The chemical problem at this site is a mixed surface: greasy and aromatic side chains on helices and strands lie beside a loop rich in polar groups. A binder has to cover the former without burying the latter unpaired. The target is the CRISPR-associated endoribonuclease Cas2 from a Chloroflexota bacterium, and the binder is an antibody Fv.

Target sequence: MRYLISYDLRAPNRDYERLYSALDGIGAKRVLESAWAVQVTNMGAAGIRDWVRQYTDDDDGVLVSPLQTDWAAWRAQVNINDV

Starting Fv: VH: QVQLQQSGPGLVKPSGTLSLTCAVSGASISSYDYWSWVRQSPGRGLEWIGGIHYDGETDYSPSLKSRVTMSVDQPKNQFSLHLTSVTAADTAVYYCARGEGQKQYWGQGTLVTVSS VL: DIQLTQSPSSLSVSVGDRVTITCRASQAILNFLAWYQQKPGKAPKLLLYAADILQSGVPSRFSGSGSGTDFTLTISSLQPEDFATYYCQHYFNGVFFGGGTKVEIK

In silico complex, binder last:
């Protein structure tokens, strides 16, 4: 199943390269500045959220939602169909 | 506390269908969890069969995909496994499990023997 | 498909020994690795996940390390209740188990 991962990183001077490298490592593709798409087997939204939170601060926001076939994007960095 | 209770016949004839049910207590099956079946045999060890996402979509092991179906009965808070065209190679202890990736909760196990 | 190779397949040890079990993945899996303990007639019990995170209620003598392809489960001082079979599992984009390591009394 494909999932959208979105976040609000609330420490503007903090280095989040660990987060970006981790998302890259699971094959996630960056769709927007703070939104990634990923294909996942054997995990649901809660499991993905909990994994992402290992790389964010407690005060950061994390949203994980399934991506169904009825999606639309404007100025996306990648086509979600290729995820 | 979450508990998984398995039920289903322990003896299945060759070419028949293996059918098992896992009843969930202490949590709702619609609570955005991932629900799985795993089997264990002396020759192959632990083998993931497949699982069900919270939205009802399924993932099946590639080696079993042609013979496996899974379903959720939300009113009964249960999920089920069906494996068709069984042979002696399908003799194993079958477990249901719950977990987002890793499996924190397991059913008690059901030995299913495929024999004439 | 990802293969997990556990070693050793069996281990003969005494109470109080330091036990080390390895799990090697056929390709990099980041930290998506779990460890289970299983006793005869029982379901597997989760010990660790994310390579090194201890599951709630598991004694601190169990620890995990590794990332990528090479992972280790360590029991710092074996207790009588730790004689069991141990399995590693990869759990992202597929579910694969290692062949197991039987830890038995010397």
């Amino acid at each position: 199943m494909r999932y959208l991962i979105s976040y609000d990183l609330r420490a503007p001077n903090r280095d989040y390269e660990r987060l970006y490298s981790a998302l890259d490592g699971i094959g996630a593709k960056r769709v927007l500045e703070s939104a990634w798409a990923v294909q996942v087997t054997n995990m649901g939204a809660a499991g993905i959220r909990d994994w992402v939170r290992q790389y964010t601060d407690d005060d950061d926001g994390v949203l994980v939602s399934p991506l169904q076939t009825d999606w639309a994007a404007w100025r996306a960095q990648v086509n979600i169909n290729d995820v | 506390q979450v508990q998984l209770q398995q039920s289903g016949p322990g003896l299945v004839k060759p070419s028949g269908t293996l059918s098992l049910t896992c009843a969930v207590s202490g949590a709702s099956i619609s609570s955005y969890d991932y629900w799985s079946w795993v089997r264990q045999s002396p020759g192959r060890g632990l083998e993931w069969i497949g699982g069900i996402h919270y939205d009802g979509e399924t993932d099946y092991s590639p080696s079993l995909k042609s013979r496996v179906t899974m379903s959720v009965d939300q009113p009964k808070n249960q999920f089920s496994l069906h494996l068709t065209s069984v042979t002696a190679a399908d003799t194993a202890v079958y477990y249901c499990a719950r977990g987002e990736g890793q499996k924190q909760y397991w059913g008690q196990g059901t030995l299913v023997t495929v024999s004439s | 498909d990802i293969q997990l190779t556990q070693s050793p397949s069996s281990l003969s040890v005494s109470v109080g020994d330091r036990v080390t079990i390895t799990c090697r993945a056929s390709q990099a899996i980041l930290n998506f690795l779990a460890w289970y303990q299983q006793k005869p007639g029982k379901a597997p019990k989760l010990l660790l996940y994310a390579a090194d995170i201890l599951q709630s209620g598991v004694p601190s003598r169990f620890s995990g390390s590794g990332s990528g392809t090479d992972f280790t489960l360590t029991i710092s001082s074996l207790q009588p209740e730790d004689f069991a079979t141990y399995y590693c599992q990869h759990y992202f984009n597929g579910v694969f188990f290692g062949g197991g390591t039987k830890v038995e009394i010397k």

Every structure and effect here is predicted, and none comes from a binding measurement. Numbering is sequential along each chain, so it differs from standard antibody schemes. Binder residues are labelled heavy-chain or light-chain, and unlabelled residues belong to the target. Each round is built on, and compared with, the working design, meaning the best one so far.

Round 1 combines heavy-chain G101N with light-chain L30Y and F32P, and predicted binding is reduced. Heavy-chain Gly101 in CDR-H3 originally makes a backbone hydrogen bond with Asn42. In CDR-L1, light-chain Leu30 lies against Gly25 and Ile26, and light-chain Phe32 against Ile26 and Trp51. The variant cannot be placed reliably, and any of the three swaps could be responsible.

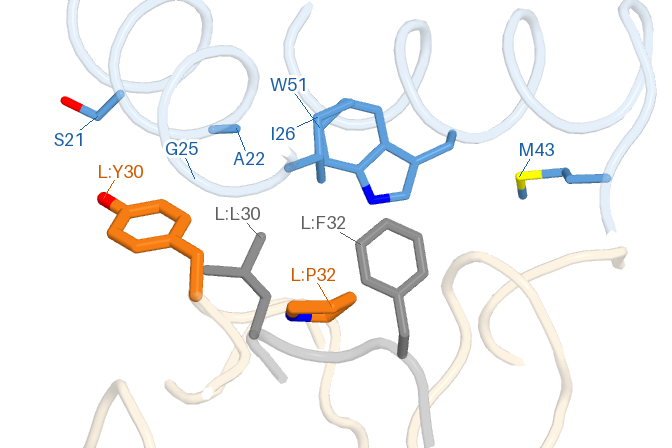
Light-chain L30Y and F32P near target Gly25, Ile26 and Trp51, with old side chains gray, new ones orange and target residues blue. These views use one predicted model apiece and draw its polar contacts as dashes; the text counts only contacts that most of the models share.

Round 2 tries light-chain F32R alone, giving a poorer predicted binder with no dependable pose. The likely trouble is that a charged group replaces a ring resting on hydrophobic Ile26 and Trp51.

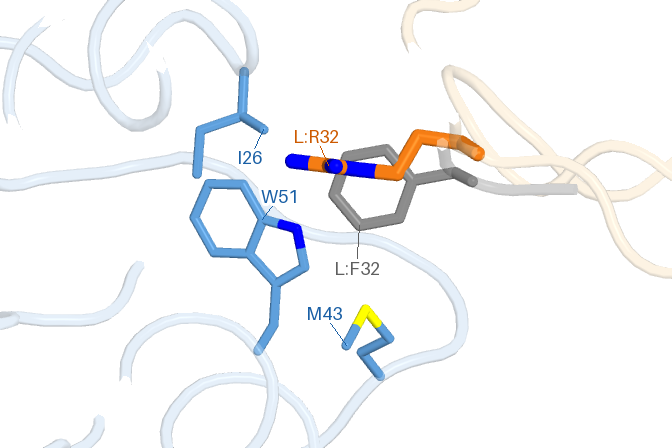
Light-chain F32R laid onto the earlier design's pose, beside target Ile26, Met43 and Trp51.

With heavy-chain D55V and light-chain Y91T in round 3, predicted binding is essentially unchanged. Heavy-chain Val55 rests on Met1, which the aspartate only grazed. Light-chain Thr91 keeps the hydrogen bond to Asn42, understandably, since it comes from the binder's backbone. Elsewhere, heavy-chain Gln102 gains a bond to Gln54 and heavy-chain Glu100 loses touch with Gly47. Neither swap is kept.

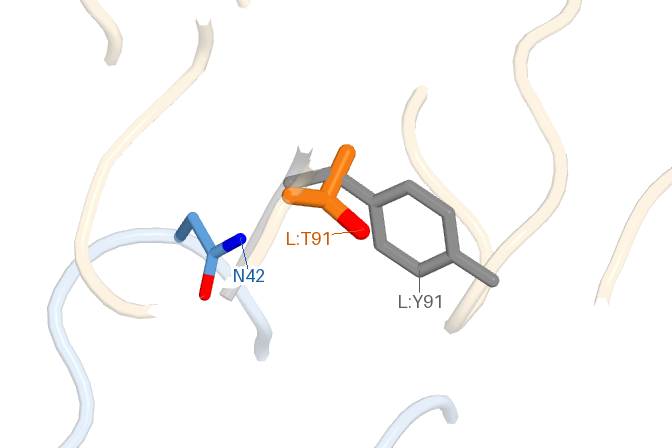
Light-chain Y91T beside target Asn42.

Round 4 brings heavy-chain Y34M together with light-chain N31Y and I53Q, and the design ranks lower. Heavy-chain Tyr34 in CDR-H1 had covered Asn42 and Met43, while the two light-chain residues only skimmed the helix carrying Gln54. Losing that ring or crowding the helix could matter, but the new pose is too uncertain to tell.

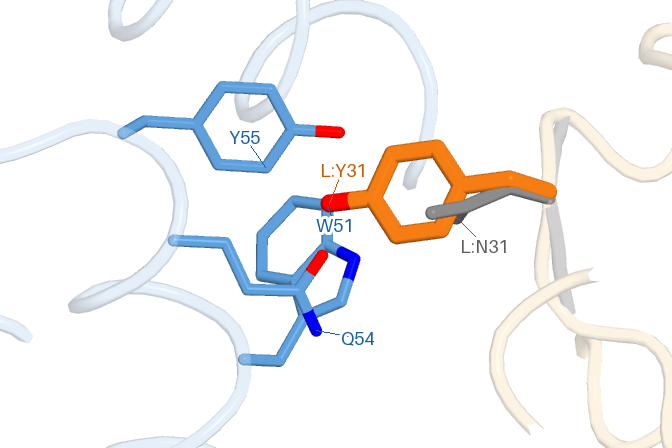
Light-chain N31Y laid onto the earlier design's pose, near target Trp51, Gln54 and Tyr55.

Heavy-chain D59L, in round 5, is predicted to bind worse. The CDR-H2 aspartate sat against Thr41, and with leucine no reliable complex emerges. This edge of the target loop probably prefers a polar neighbour.

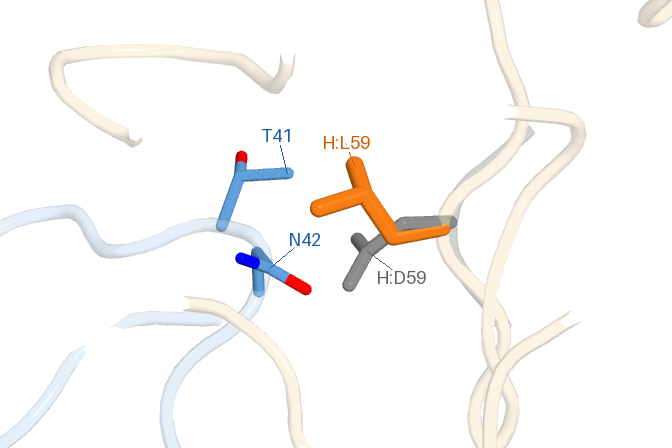
Heavy-chain D59L laid onto the earlier design's pose, next to target Thr41 and Asn42.

Round 6 makes light-chain V95L, and predicted binding is reduced. The CDR-L3 valine touches Asn42, whereas the leucine variant has no trustworthy placement. One extra carbon and a shifted branch point are enough, which suggests a tight fit.

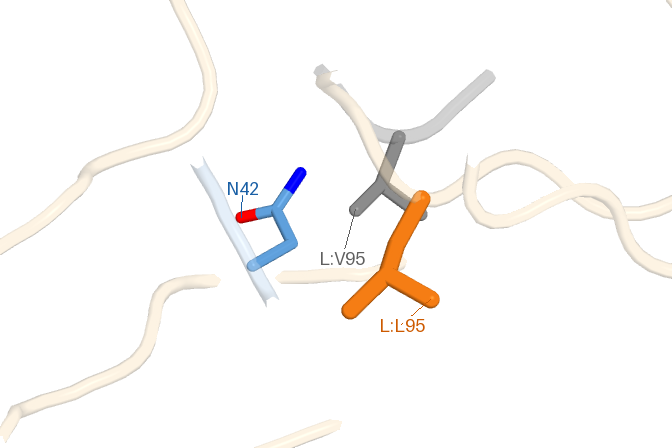
Light-chain V95L beside target Asn42.

In round 7, heavy-chain Y54I and D59E plus light-chain A50Y give a better predicted binder. Light-chain Ala50 in CDR-L2 hardly reached Gln54, but the tyrosine lies against Trp51 and Gln54 and hydrogen-bonds to the Trp51 backbone. Heavy-chain Glu59 keeps the Thr41 contact and, being one carbon longer, can bond to the Asn42 backbone. Heavy-chain Ile54 gives up the tyrosine's contact with Pro66.

Elsewhere, heavy-chain Asp33 gains a bond to the Ala46 backbone, and light-chain Tyr91 loses its bond to Asn42. The new hydrogen bonds and helix coverage plausibly help, though credit cannot be divided. All three swaps enter the working design.

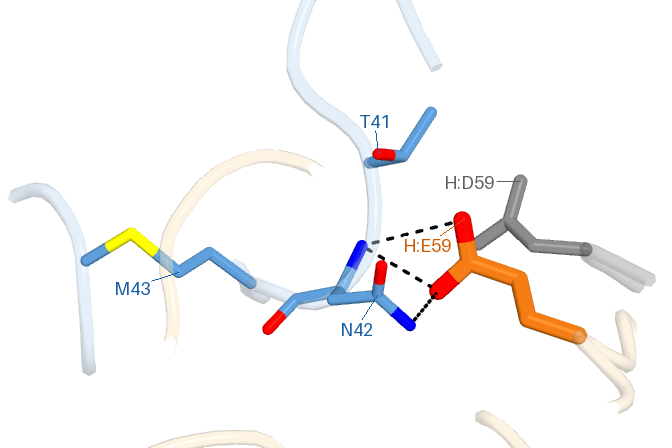
Heavy-chain D59E alongside target Thr41, Asn42 and Met43.

Round 8 pairs heavy-chain E100D with light-chain N31M, and the design ranks about level. Heavy-chain residue 100 trades contact with Asn42 for a seat on Met43, Gly44 and Gly47, bonding to both glycine backbones. Light-chain Asn31 had by now been hydrogen-bonding to Trp51 and Gln54, and methionine makes no lasting contact. Gain and loss may cancel, and the pair is left behind.

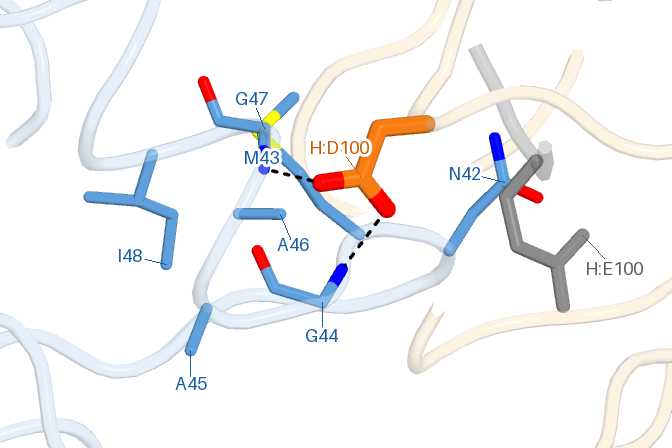
Heavy-chain E100D near target Asn42, Met43, Gly44 and Gly47.

Light-chain L30A and V95E, in round 9, make a far poorer predicted binder whose position is unresolved. Alanine removes most of the side chain covering Gly25 and Ile26, and glutamate puts length and charge where valine met Asn42. Either could be costly.

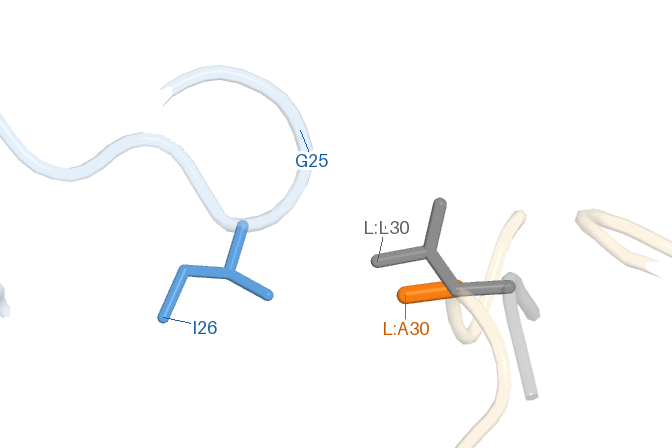
Light-chain L30A beside target Gly25 and Ile26.

Round 10 tests heavy-chain E59L with light-chain G94R, and predicted binding is reduced, with no clear pose. Both original residues hydrogen-bond to Asn42. Leucine cannot replace the carboxylate's bond, echoing round 5, while arginine adds bulk where light-chain Gly94 bonded through its backbone.

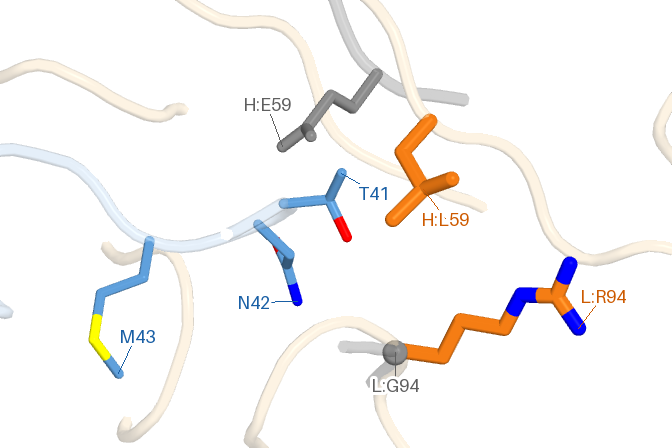
Heavy-chain E59L and light-chain G94R around target Thr41, Asn42 and Met43.

For round 11 the swaps are heavy-chain D33T and light-chain Y50R, and the design ranks much lower. Heavy-chain Asp33 had bonded to the backbone of Ala45 and Ala46, at the start of a helix, where a negative charge is generally welcome. Light-chain Tyr50 had covered Trp51 and Gln54 further along it. Both holds are altered at once, and no credible pose remains.

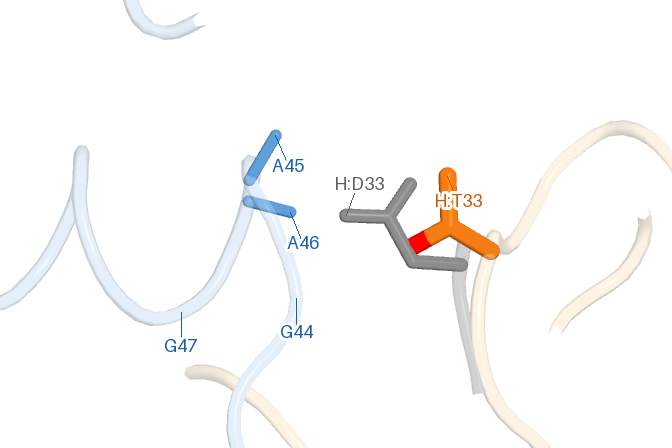
Heavy-chain D33T laid onto the earlier design's pose, by target Gly44, Ala45 and Ala46.

Heavy-chain G101R, alone in round 12, is predicted to bind far worse and cannot be placed with confidence. The glycine only brushes Asn42 in the working design, so lost contact explains little. Arginine may not fit, or CDR-H3 may need a backbone shape that glycine allows.

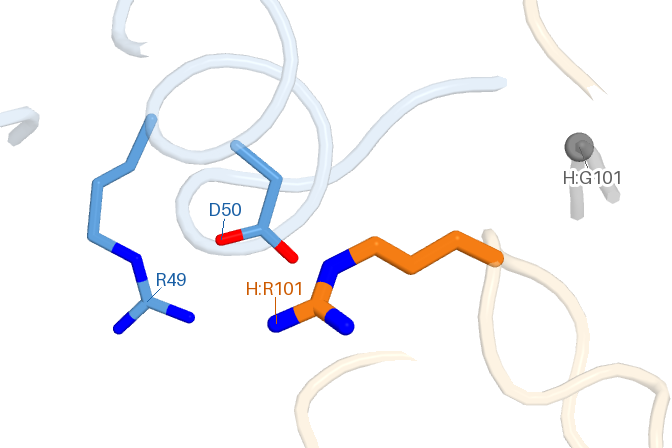
Heavy-chain G101R laid onto the earlier design's pose, near target Arg49 and Asp50.

Round 13 introduces light-chain F92Y and N93P, yielding a poorer predicted binder. Light-chain Tyr92 keeps the contacts with Ile26 and Val40, adds Met43, and bonds to the backbone of Ile26 and Gln39. Light-chain Pro93, however, loses the asparagine's bonds to the side chain and backbone of Thr41. Proline cannot donate a hydrogen bond and restricts the loop, making it the likelier culprit, though it is not tested alone.

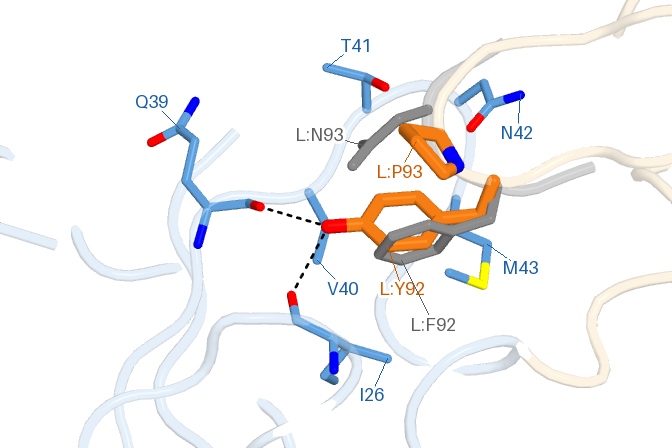
Light-chain F92Y and N93P beside target Ile26, Gln39, Val40 and Thr41.

With light-chain Y50I in round 14, predicted binding is sharply reduced and the pose becomes uncertain. Isoleucine offers neither the flat ring that lay against Trp51 and Gln54 nor a hydroxyl for the Trp51 backbone. Hydrophobicity alone is apparently insufficient here.

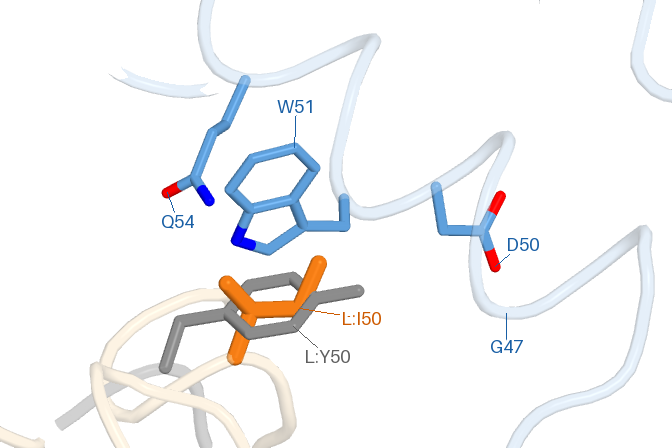
Light-chain Y50I near target Asp50, Trp51 and Gln54.

Round 15 makes light-chain F32L, and predicted binding is improved. Phenylalanine touched Ile26, Met43 and Trp51, whereas leucine touches only Trp51, which light-chain Leu30 now reaches too. The smaller residue may let CDR-L1 settle around the tryptophan while staying nonpolar, unlike the arginine of round 2. The swap joins the working design.

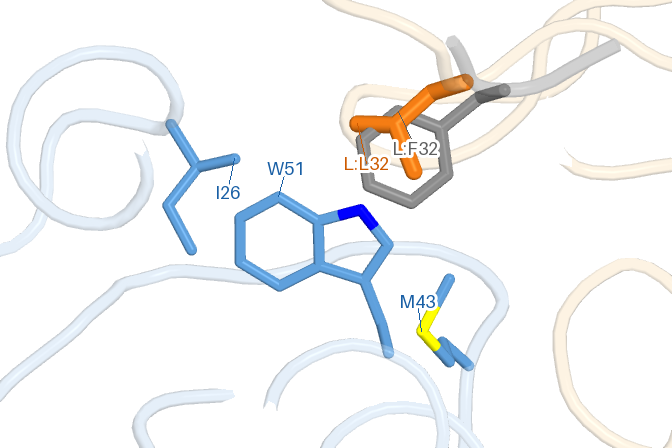
Light-chain F32L among target Ile26, Met43 and Trp51.

In round 16, heavy-chain Q104E with light-chain F92L ranks higher. Heavy-chain residue 104 has no stable target contact before or after. Light-chain Phe92 touched Ile26, Val38, Val40 and Met43 and made a backbone bond with Thr41, but leucine retains only Ile26. Heavy-chain Asp33 also loses its bond to Ala45. The contacts do not explain this gain, and both swaps are carried forward.

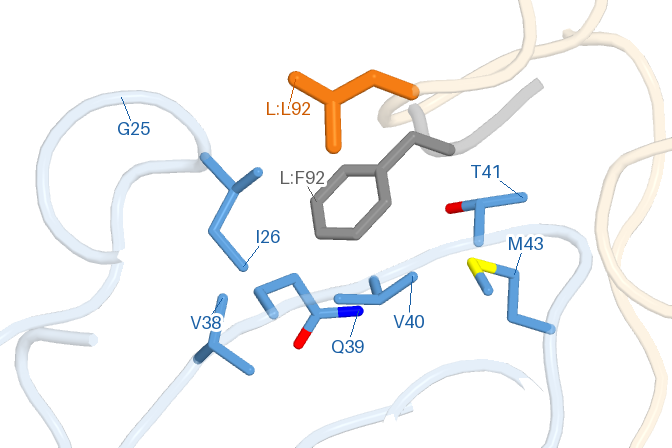
Light-chain F92L near target Ile26, Val38, Val40, Thr41 and Met43.

Round 17 combines heavy-chain Y34W and H53V with the reversal light-chain L92F, and the result is predicted to bind much worse. Light-chain Phe92 regains Val40, Met43 and the Thr41 backbone bond, and heavy-chain Trp34 adds Met43 to its Asn42 contact. Heavy-chain Val53 loses the histidine's contact with Met1. That loss or crowding by the larger rings may be responsible, but extra contacts clearly do not ensure a better prediction.

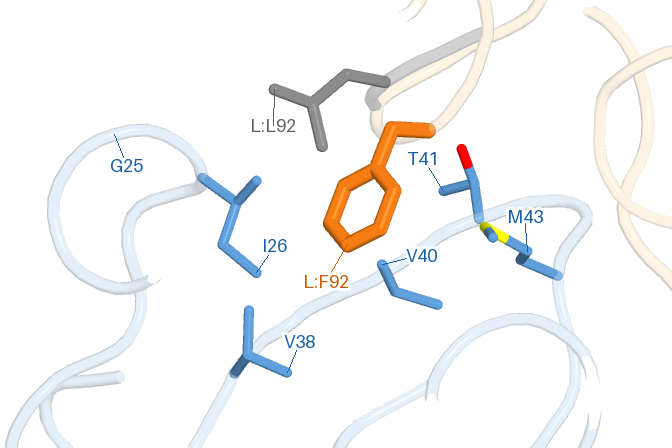
Light-chain L92F beside target Ile26, Val40, Thr41 and Met43.

Round 18 tries heavy-chain D55L with light-chain N31I and Y50H, and predicted binding is greatly reduced. Heavy-chain Leu55 makes fuller contact with Met1, and heavy-chain His53 gains a bond to Tyr3. However, light-chain Ile31 forfeits the hydrogen bonds to Trp51 and Gln54. Light-chain His50 still touches Trp51 but loses the backbone bond and the Gln54 contact. The thinner hold on this helix is the probable cause.

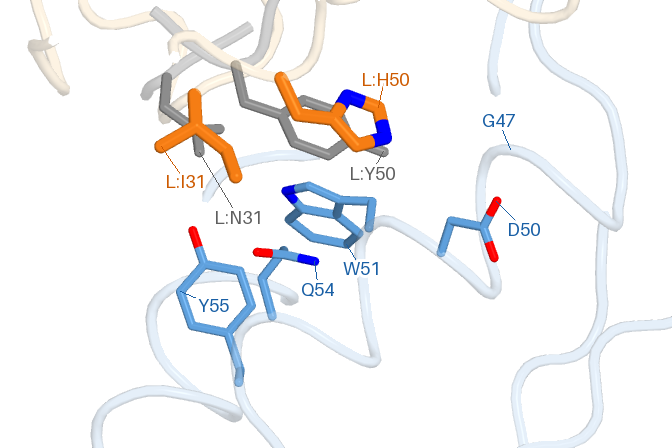
Light-chain Y50H and N31I near target Trp51, Gln54 and Tyr55.

The best design overall is the one from round 16, carrying heavy-chain Y54I, D59E and Q104E and light-chain F32L, A50Y and F92L. It is a far better predicted binder than the start, and its interface is modelled with confidence.

Final Fv: VH: QVQLQQSGPGLVKPSGTLSLTCAVSGASISSYDYWSWVRQSPGRGLEWIGGIHIDGETEYSPSLKSRVTMSVDQPKNQFSLHLTSVTAADTAVYYCARGEGQKEYWGQGTLVTVSS VL: DIQLTQSPSSLSVSVGDRVTITCRASQAILNLLAWYQQKPGKAPKLLLYYADILQSGVPSRFSGSGSGTDFTLTISSLQPEDFATYYCQHYLNGVFFGGGTKVEIK

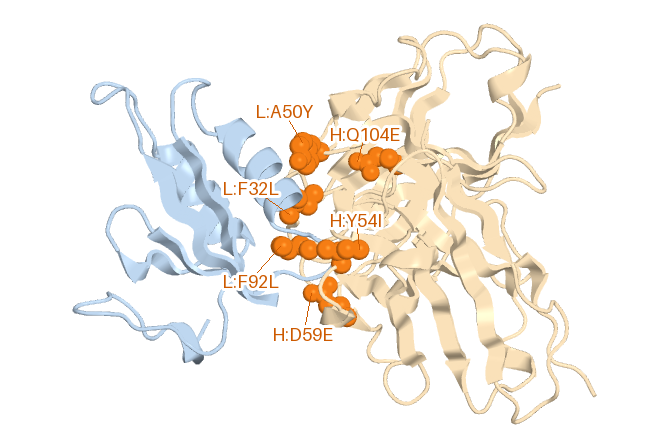
The whole final complex, with the target pale blue, the binder pale orange and side chains that differ from the start as orange spheres.

For this target, the predictions favor an interface built around two features. On the helix bearing Trp51 and Gln54, they favor tyrosine at light-chain 50, supplying both a ring and a hydrogen bond, with hydrogen-bonding asparagine at light-chain 31. Leucines at light-chain 30, 32 and 92 provide moderately sized nonpolar cover for Gly25, Ile26 and Trp51.

Around the loop from Thr41 to Gly44, they favor polar partners and a close fit. Heavy-chain Glu59 bonds to the backbone of Met1 and Asn42, and heavy-chain Glu100 to that of Gly44 and Gly47. Asn42 also bonds with heavy-chain Gly101 and Lys103 and is flanked by heavy-chain Tyr34 and light-chain Val95. At the edge, heavy-chain His53 and Glu57 rest on Met1.

The clearest things to avoid, judging by single swaps, are arginine at light-chain 32 or heavy-chain 101, leucine at heavy-chain 59 or light-chain 95, and isoleucine at light-chain 50. Across these rounds, the predictions favor matching each side chain's size and polarity to its spot over simply adding contacts.